A nanobody against a streptococcal immunity protein

The binder covers a surface of strands and neighbouring loops, where hydrophobic side chains lie among acidic and other polar ones. This surface belongs to an Immunity protein 40 domain-containing protein from Streptococcus.

Target sequence: MNSTYINILDKGINLSEIGIHNYAYSWECIGEILDEIKSSKLIILGGDVYISDDAELILTLDNWYYNLKKSPLDYSQSLDRAREYIYNYIEQNDRDCYFSFVLESF

Starting nanobody: EVQLVESGGRLVRTGGSLRLSCAASGSTSSIIQSGWFRQAPGKEREVVALIRFSGGRTWHADFVKGRFTISRDNAKNTVYLQMNSLKPEDTAVYYCAAGSTQPMEPYWGQGTQVTVSS

Modelled complex:
């Protein structure tokens, strides 16, 4: 199982300044990001939530996981899990949120 | 491995003050950020305050509007939550969390109960 860290559609903010080897994507473009993940047939193992404050991203320690089943359904089910978590988070939090993804390809 | 232990939760009157502590032990050098969360009965856990260890940057949720202040004592590996002007709505179990370079897997404490009476 191999994790993949890519800048999806070149829309990610690089997290290296806070010591994290990944990218975070604004809630405003999250639909487009999820569509690209689907098209690329990547599995979403989980992700982390950040908030923007004074033009800097702060890790919230809120996150989600997908329990990998090692079946072809992992593509659609991991996407569904991520979509559910992210949109519920956006609805319940009146904040400028960003999301990172831990991606897998087979 | 990191262990987190919260302390300081108790019963206080509306308008009172309380300081929570979160002591970290174990492999603490890998921690890059900590935070306080709370969960009231029948509600989802929510972020209260965050502190980034590099630079000391802090963040507080709007519902605590300067009433709560997160801080850190590096020498003691301890993060604090100073809670002033407490309201009954602040009644919850308060949890400490810490994130490493692998943030999807934060460490959690067992929680400390804060109860604010009318």
């Amino acid at each position: 199982m191999n994790s993949t860290y890519i800048n999806i559609l070149d829309k990610g903010i690089n997290l290296s300044e806070i010591g994290i080897h990944n990218y975070a994507y604004s809630w405003e473009c999250i639909g487009e990001i999820l569509d690209e993940i689907k098209s690329s047939k990547l599995i979403i193992l989980g992700g982390d939530v950040y908030i923007s404050d004074d033009a800097e991203l702060i890790l919230t320690l809120d996150n989600w996981y997908y329990n990998l089943k090692k079946s072809p359904l992992d593509y659609s089910q991991s996407l569904d899990r991520a979509r559910e978590y992210i949109y519920n988070y956006i609805e319940q939090n009146d904040r400028d949120c960003y999301f990172s993804f831990v991606l897998e390809s087979f | 491995e990191v262990q987190l232990v919260e302390s300081g939760g108790r019963l206080v009157r509306t308008g009172g003050s309380l300081r929570l502590s979160c002591a970290a032990s174990g492999s603490t050098s890998s921690i890059i950020q900590s935070g306080w969360f709370r969960q009231a009965p029948g509600k989802e856990r929510e972020v209260v305050a965050l502190i980034r260890f590099s630079g000391g940057r802090t963040w507080h949720a709007d519902f605590v509007k300067g009433r709560f202040t997160i801080s850190r004592d590096n020498a003691k590996n301890t993060v604090y939550l100073q809670m002033n002007s407490l309201k009954p709505e602040d009644t919850a179990v308060y949890y400490c969390a810490a994130g490493s370079t692998q943030p999807m897997e934060p460490y959690w404490g067992q929680g400390t109960q804060v109860t604010v009476s009318s």

All structures and outcomes here come from computed predictions of the interface, not from measurements of binding. Residues are numbered sequentially along each chain, not by an antibody scheme. Every substitution is in the binder, and each mutant is built on and compared with the running best, initially the starting nanobody.

1. Pro106→Arg replaces a CDR3 residue that only grazes target Leu61 and Asn63. The mutant outperforms the start in silico and becomes the running best. The arginine forms a salt bridge with target Asp48, lies against Leu59, Leu61 and Asn63, and hydrogen-bonds to the Leu61 backbone. A flexible polar side chain probably reaches this surface more easily than proline's ring.

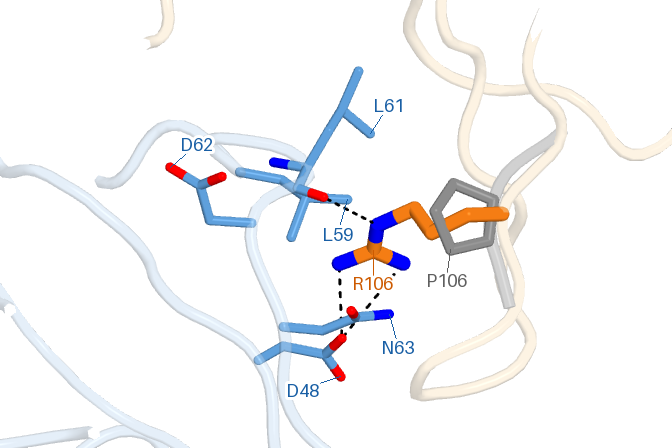
Pro106→Arg, with the old side chain gray, the new one orange, and target Asp48, Leu59, Leu61, Asp62 and Asn63 blue. Throughout, dashed lines are the polar contacts of just the one model drawn; the discussion ignores those that don't recur across predictions.

2. Ala97→Met lengthens a CDR3 side chain in marginal contact with target Leu61. Predicted affinity is far lower, and alanine stays. No reliable bound arrangement emerges, so there are no new contacts to interpret, though methionine may simply lack room.

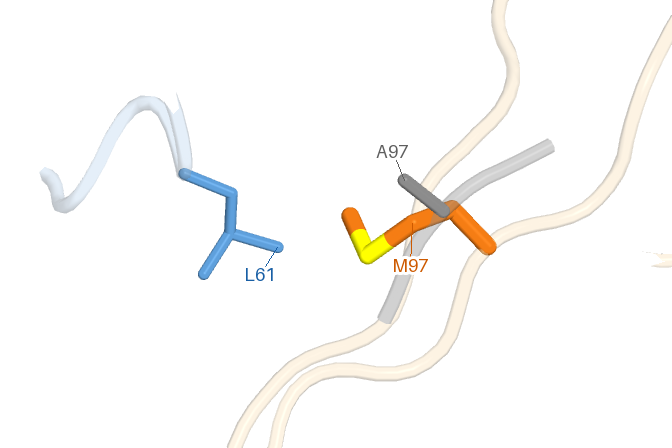
Ala97→Met beside target Leu61.

3. Ala97→Gly removes the same alanine's methyl group next to target Leu61. The substitution is predicted to be tolerated, without gain, and is not kept. Glycine also skims that leucine, while binder Leu50 loses contact with it and binder Arg106 leaves target Asn63. The methyl group seems dispensable.

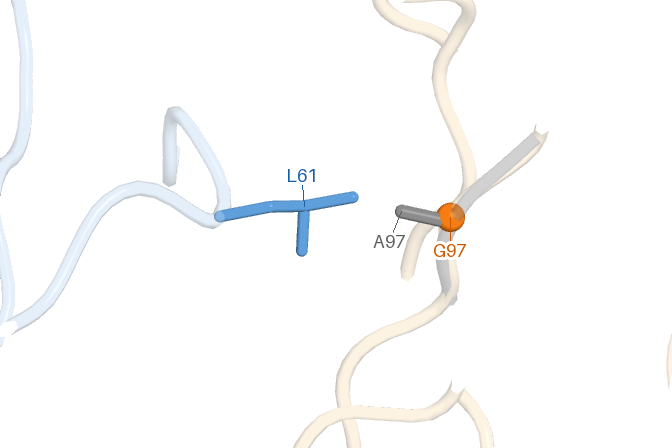
Ala97→Gly beside target Leu61.

4. Arg57→Thr, Thr101→Arg and Gln102→Arg come together. In CDR2, Arg57 forms salt bridges with target Asp53 and Glu56 and hydrogen-bonds to the Asp53 backbone. In CDR3, Thr101 rests on target Gly19, and Gln102 has no lasting partner. This mutant underperforms in silico and is dropped. Thr57 offers just a hydrogen bond to target Glu56, and neither new arginine engages appreciably. Losing the salt bridges is a plausible cause, but no substitution is isolated.

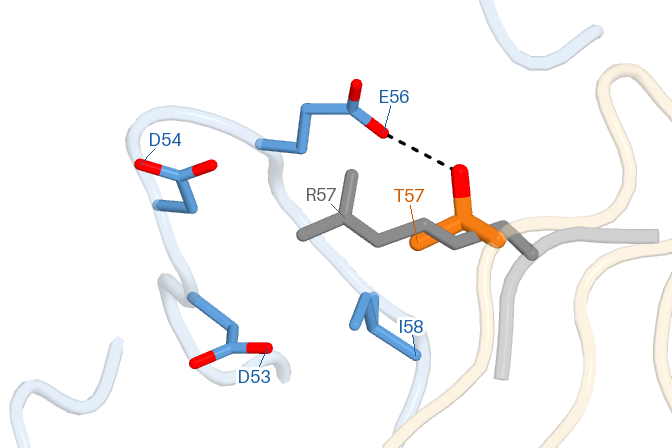
Arg57→Thr with target Asp53, Asp54, Glu56 and Ile58.

5. Arg106→His exchanges the residue that pairs with target Asp48 and covers Leu59, Leu61 and Asn63. Predicted affinity is lower, so arginine remains. Histidine hydrogen-bonds to target Asp48, Asn63 and the Leu61 backbone, but lacks the salt bridge and the Leu59 contact. Binder Leu50 also parts from target Leu61. A rigid ring may fit here less well than a flexible chain.

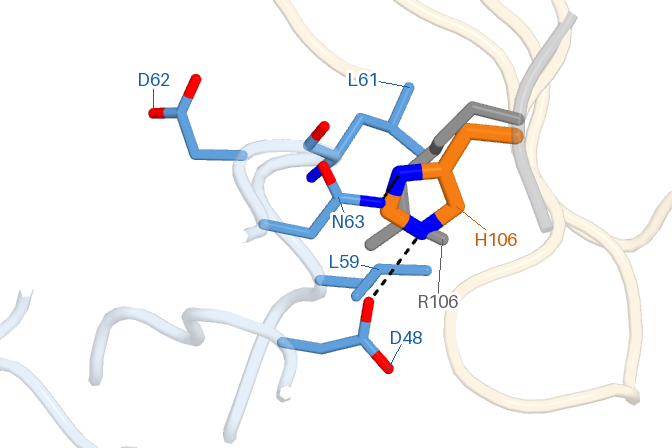
Arg106→His among target Asp48, Leu59, Leu61 and Asn63.

6. Gly35→Ala adds a methyl group at a CDR1 position that scarcely reaches target Leu61. The substitution is predicted to be damaging and is set aside. Alanine now presses against that leucine, while binder Leu50 loses its contact with it. The added bulk perhaps disturbs the existing fit, so a new contact need not be a net gain.

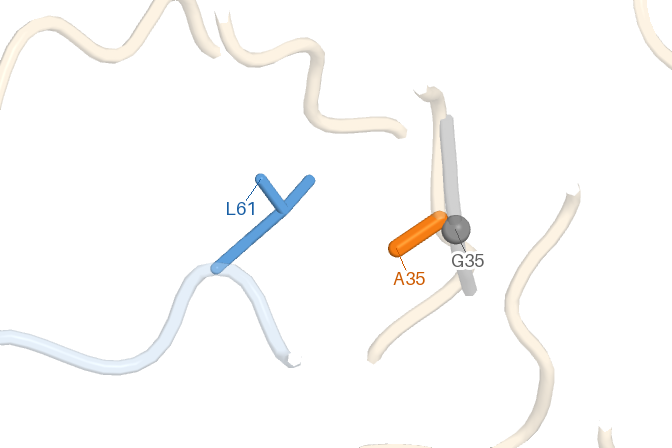
Gly35→Ala next to target Leu61.

7. Arg52→His, Pro103→Tyr and Met104→Tyr alter CDR2 and CDR3. Arg52 touches target Ile18, pairs with Glu56 and hydrogen-bonds to the Leu57 backbone. Binder Pro103 meets target Tyr5 and Val102. Binder Met104 covers target Leu45, Gly46, Gly47 and Val102, with its backbone hydrogen-bonded to Asp48 and Asn63. In silico the mutant underperforms by a wide margin, and it is discarded. Its placement on the target is uncertain. Bulky rings may disrupt a close fit, but the blame cannot be divided.

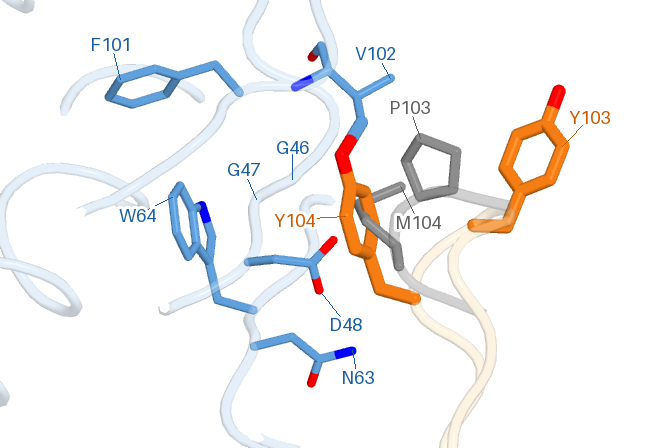
Met104→Tyr and Pro103→Tyr with target Gly46, Gly47, Asp48, Asn63 and Val102.

8. Arg57→Gly removes the side chain that pairs with target Asp53 and Glu56. Predicted affinity is lower, and the running best stands. Glycine makes no persistent contact, and binder Trp59 comes away from target Ile58. This single substitution suggests that reaching the acidic patch matters, although extra loop flexibility could also contribute.

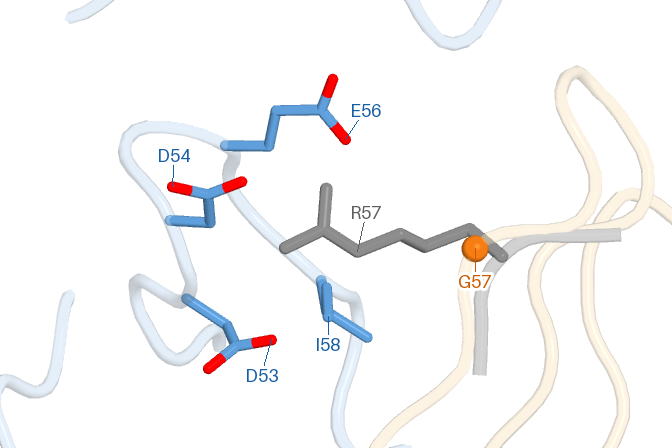
Arg57→Gly facing target Asp53, Asp54, Glu56 and Ile58.

9. Arg57→Asp reverses the charge opposite target Asp53 and Glu56. The mutant underperforms in silico, so arginine is retained. Aspartate puts a negative charge close to target Glu56, probably replacing attraction with repulsion.

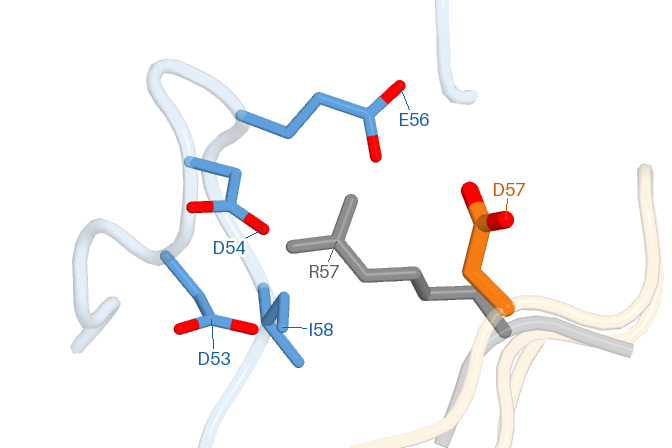
Arg57→Asp facing target Asp53, Asp54, Glu56 and Ile58.

10. Gln33→Thr shortens a CDR1 residue that leans on target Leu59 and hydrogen-bonds to its backbone. The substitution is predicted to be advantageous and joins the running best. Threonine gives up that bond but touches both target Leu59 and Leu61. Other contacts shift: binder Ile32 gains target Leu59, binder Arg52 gains target Ile58 as binder Trp59 loses it, and binder Arg106 bonds to the target Asp62 backbone. A compact side chain may let the neighbouring loops settle more closely.

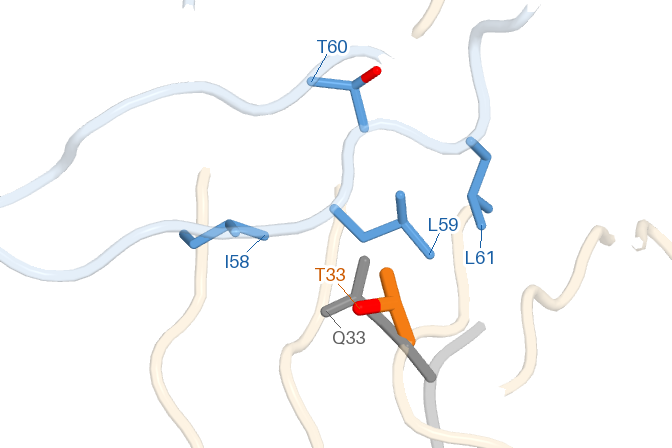
Gln33→Thr along target Ile58, Leu59, Thr60 and Leu61.

11. Arg57→Lys changes a residue that now forms salt bridges with target Asp53, Asp54 and Glu56 and rests on Ile58. Predicted affinity is about the same, and arginine stays. Lysine preserves the target Asp53 and Asp54 bridges and the Ile58 contact, though it misses Glu56. A positive charge on a long chain appears to be what counts.

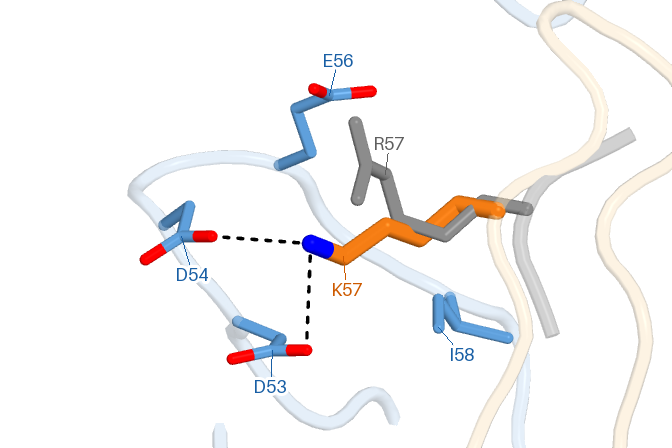
Arg57→Lys facing target Asp53, Asp54, Glu56 and Ile58.

12. Thr33→Met, Ser100→Tyr and Thr101→His replace residues that, respectively, contact target Leu59 and Leu61, brush Leu59, and rest on Gly19. The combination is predicted to be severely damaging and is rejected. Methionine still meets both leucines, tyrosine finds no stable partner, and histidine hardly reaches target Gly19. Binder Ile32 and Leu50 lose packing, and binder Arg52 loses its bond to the target Leu57 backbone. The larger residues may displace the loops, but their separate effects are unknown.

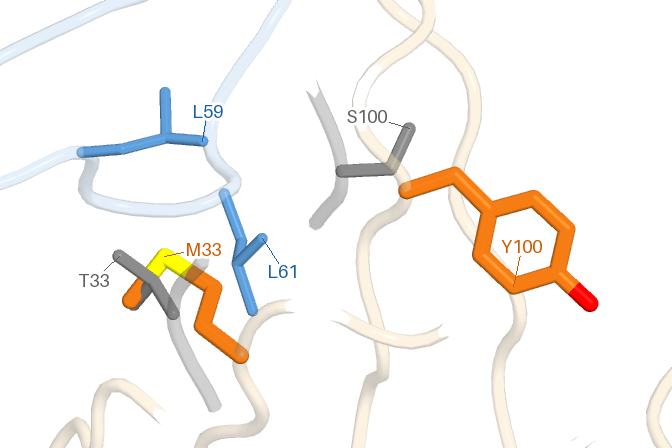
Thr33→Met and Ser100→Tyr near target Leu59 and Leu61.

13. Thr58→Glu alters a CDR2 residue at the fringe of target Asp53 and Ile58. The mutant performs about equally in silico and is not adopted. Glutamate makes only glancing contact with target Asp53. Unlike binder position 57, this position probably lies too far from the acidic patch for charge to matter much.

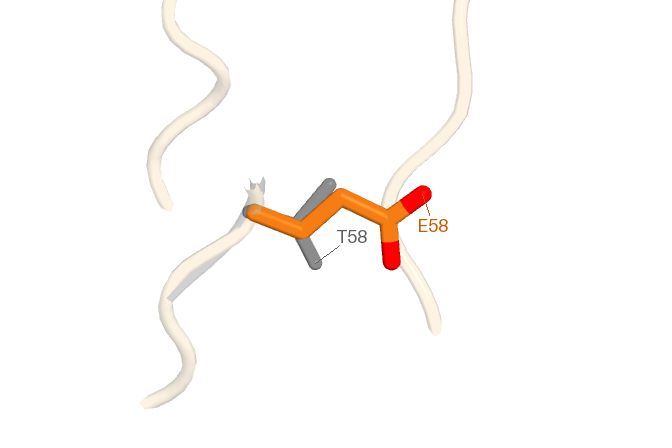
Thr58→Glu, with no target residue near enough to be drawn.

14. Ile32→Val, Ala97→Gly and Arg106→Gln are combined. The CDR1 isoleucine contacts target Ile20 and Leu59, and the alanine grazes Leu61. The arginine pairs with target Asp48, covers Leu59, Leu61 and Asn63, and bonds to the Leu61 and Asp62 backbones. Predicted affinity is higher, and all three enter the running best. Valine keeps target Ile20, glycine still grazes Leu61, and glutamine retains only the Leu61 backbone bond. Binder Ser54 now bonds to the target Glu17 backbone and touches Ile18. Target Leu61 gains framework Trp108 while losing binder Thr33 and Leu50. A small overall repositioning may explain the gain.

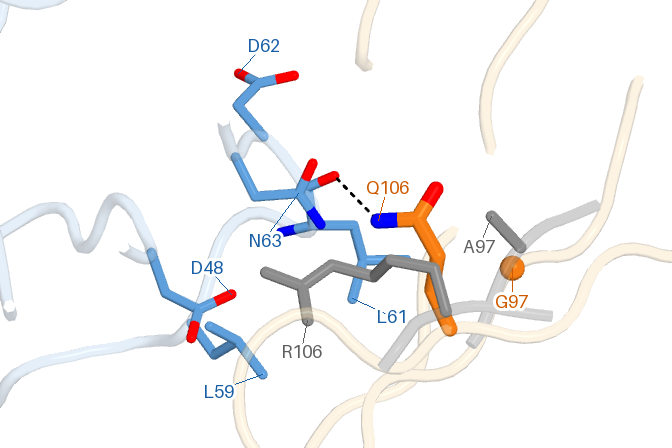
Arg106→Gln and Ala97→Gly with target Asp48, Leu59, Leu61, Asp62 and Asn63.

15. Met104→Gly removes a side chain lying across target Gly46, Gly47, Asn63, Tyr65 and Val102, at a position whose backbone bonds to Asp48 and Asn63. The mutant underperforms in silico, and methionine is kept. Only faint contacts with target Asp48 and Asn63 survive. Methionine likely fills the space above the target's glycines and steadies its own backbone for hydrogen bonding.

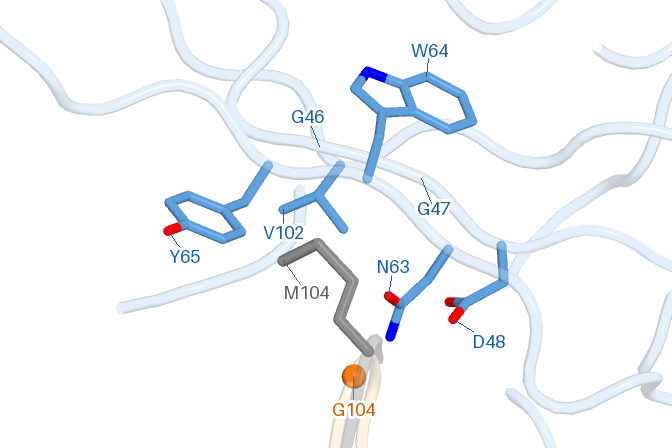
Met104→Gly over target Gly46, Gly47, Asp48, Asn63, Tyr65 and Val102.

16. Gln106→Arg returns arginine where glutamine hydrogen-bonds to the target Leu61 backbone. Predicted affinity is essentially unchanged, so glutamine stays. Arginine keeps that bond and recovers the target Asp48 salt bridge and the contacts with Leu59, Leu61 and Asn63. These extras apparently bring no net benefit in this background, perhaps because burying a charge has its own cost.

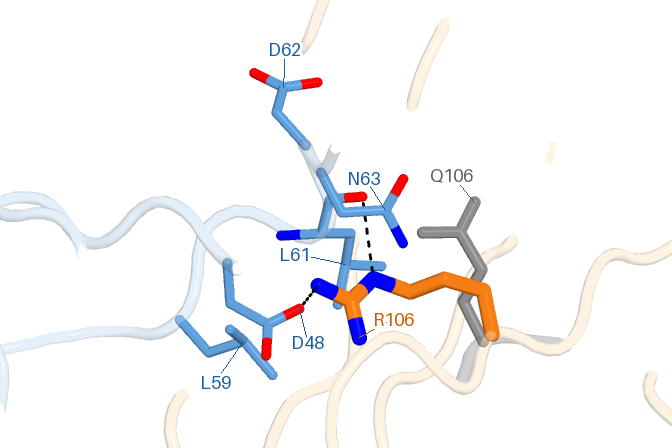
Gln106→Arg among target Asp48, Leu59, Leu61, Asp62 and Asn63.

17. Val32→Ile enlarges the residue resting on target Ile20. The substitution is predicted to be neutral, and valine remains. Isoleucine also reaches target Ile18 and Leu59, while binder Ser54 loses target Ile18, so the changes may offset each other. Each substitution of mutant 14 thus looks neutral when tested singly, forward or in reverse, and none can claim that gain alone.

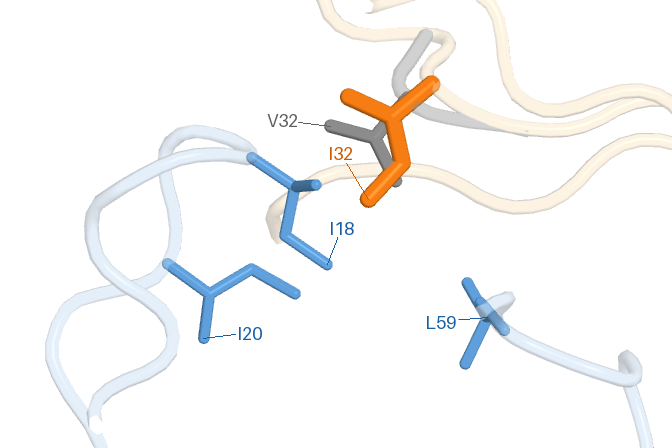
Val32→Ile beside target Ile18, Ile20 and Leu59.

The overall best is mutant 14, which differs from the start by Ile32→Val, Gln33→Thr, Ala97→Gly and Pro106→Gln. It far outperforms the start in silico, and its interface is modelled with confidence.

Final nanobody: EVQLVESGGRLVRTGGSLRLSCAASGSTSSIVTSGWFRQAPGKEREVVALIRFSGGRTWHADFVKGRFTISRDNAKNTVYLQMNSLKPEDTAVYYCGAGSTQPMEQYWGQGTQVTVSS

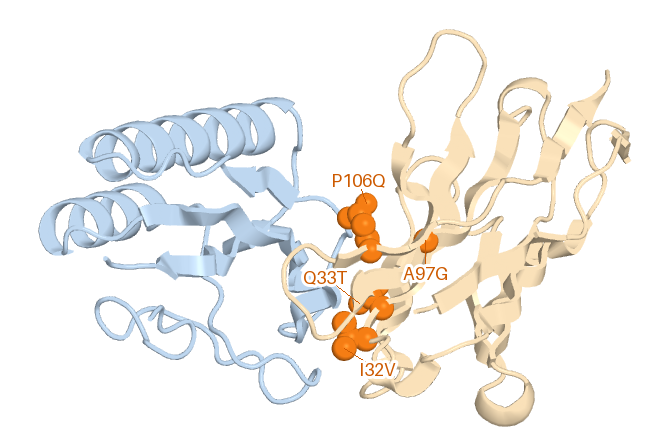
The final complex, with the target pale blue, the binder pale orange and side chains that differ from the start as orange spheres.

The predictions favor a binder that fits closely around target Ile58, Leu59 and Leu61. Binder Phe37, Leu50 and Trp108 supply hydrophobic contact, with compact threonine at position 33, glycine at 35, and glycine or alanine at 97. Binder position 106 suits a flexible hydrogen-bond donor, glutamine or arginine, directed at the target Leu61 backbone. At binder position 32, either valine or isoleucine serves against target Ile20.

They also favor arginine or lysine at binder position 57, facing target Asp53, Asp54 and Glu56, and methionine at binder position 104, covering target Gly46, Gly47 and Val102. Binder Arg52, Ser54, Trp59 and Pro103 complete the modelled interface, though none is tested alone. The choices predicted to weaken binding are extra bulk at binder positions 35 and 97, proline or histidine at 106, loss or reversal of the charge at 57, and removal of the side chain at 104.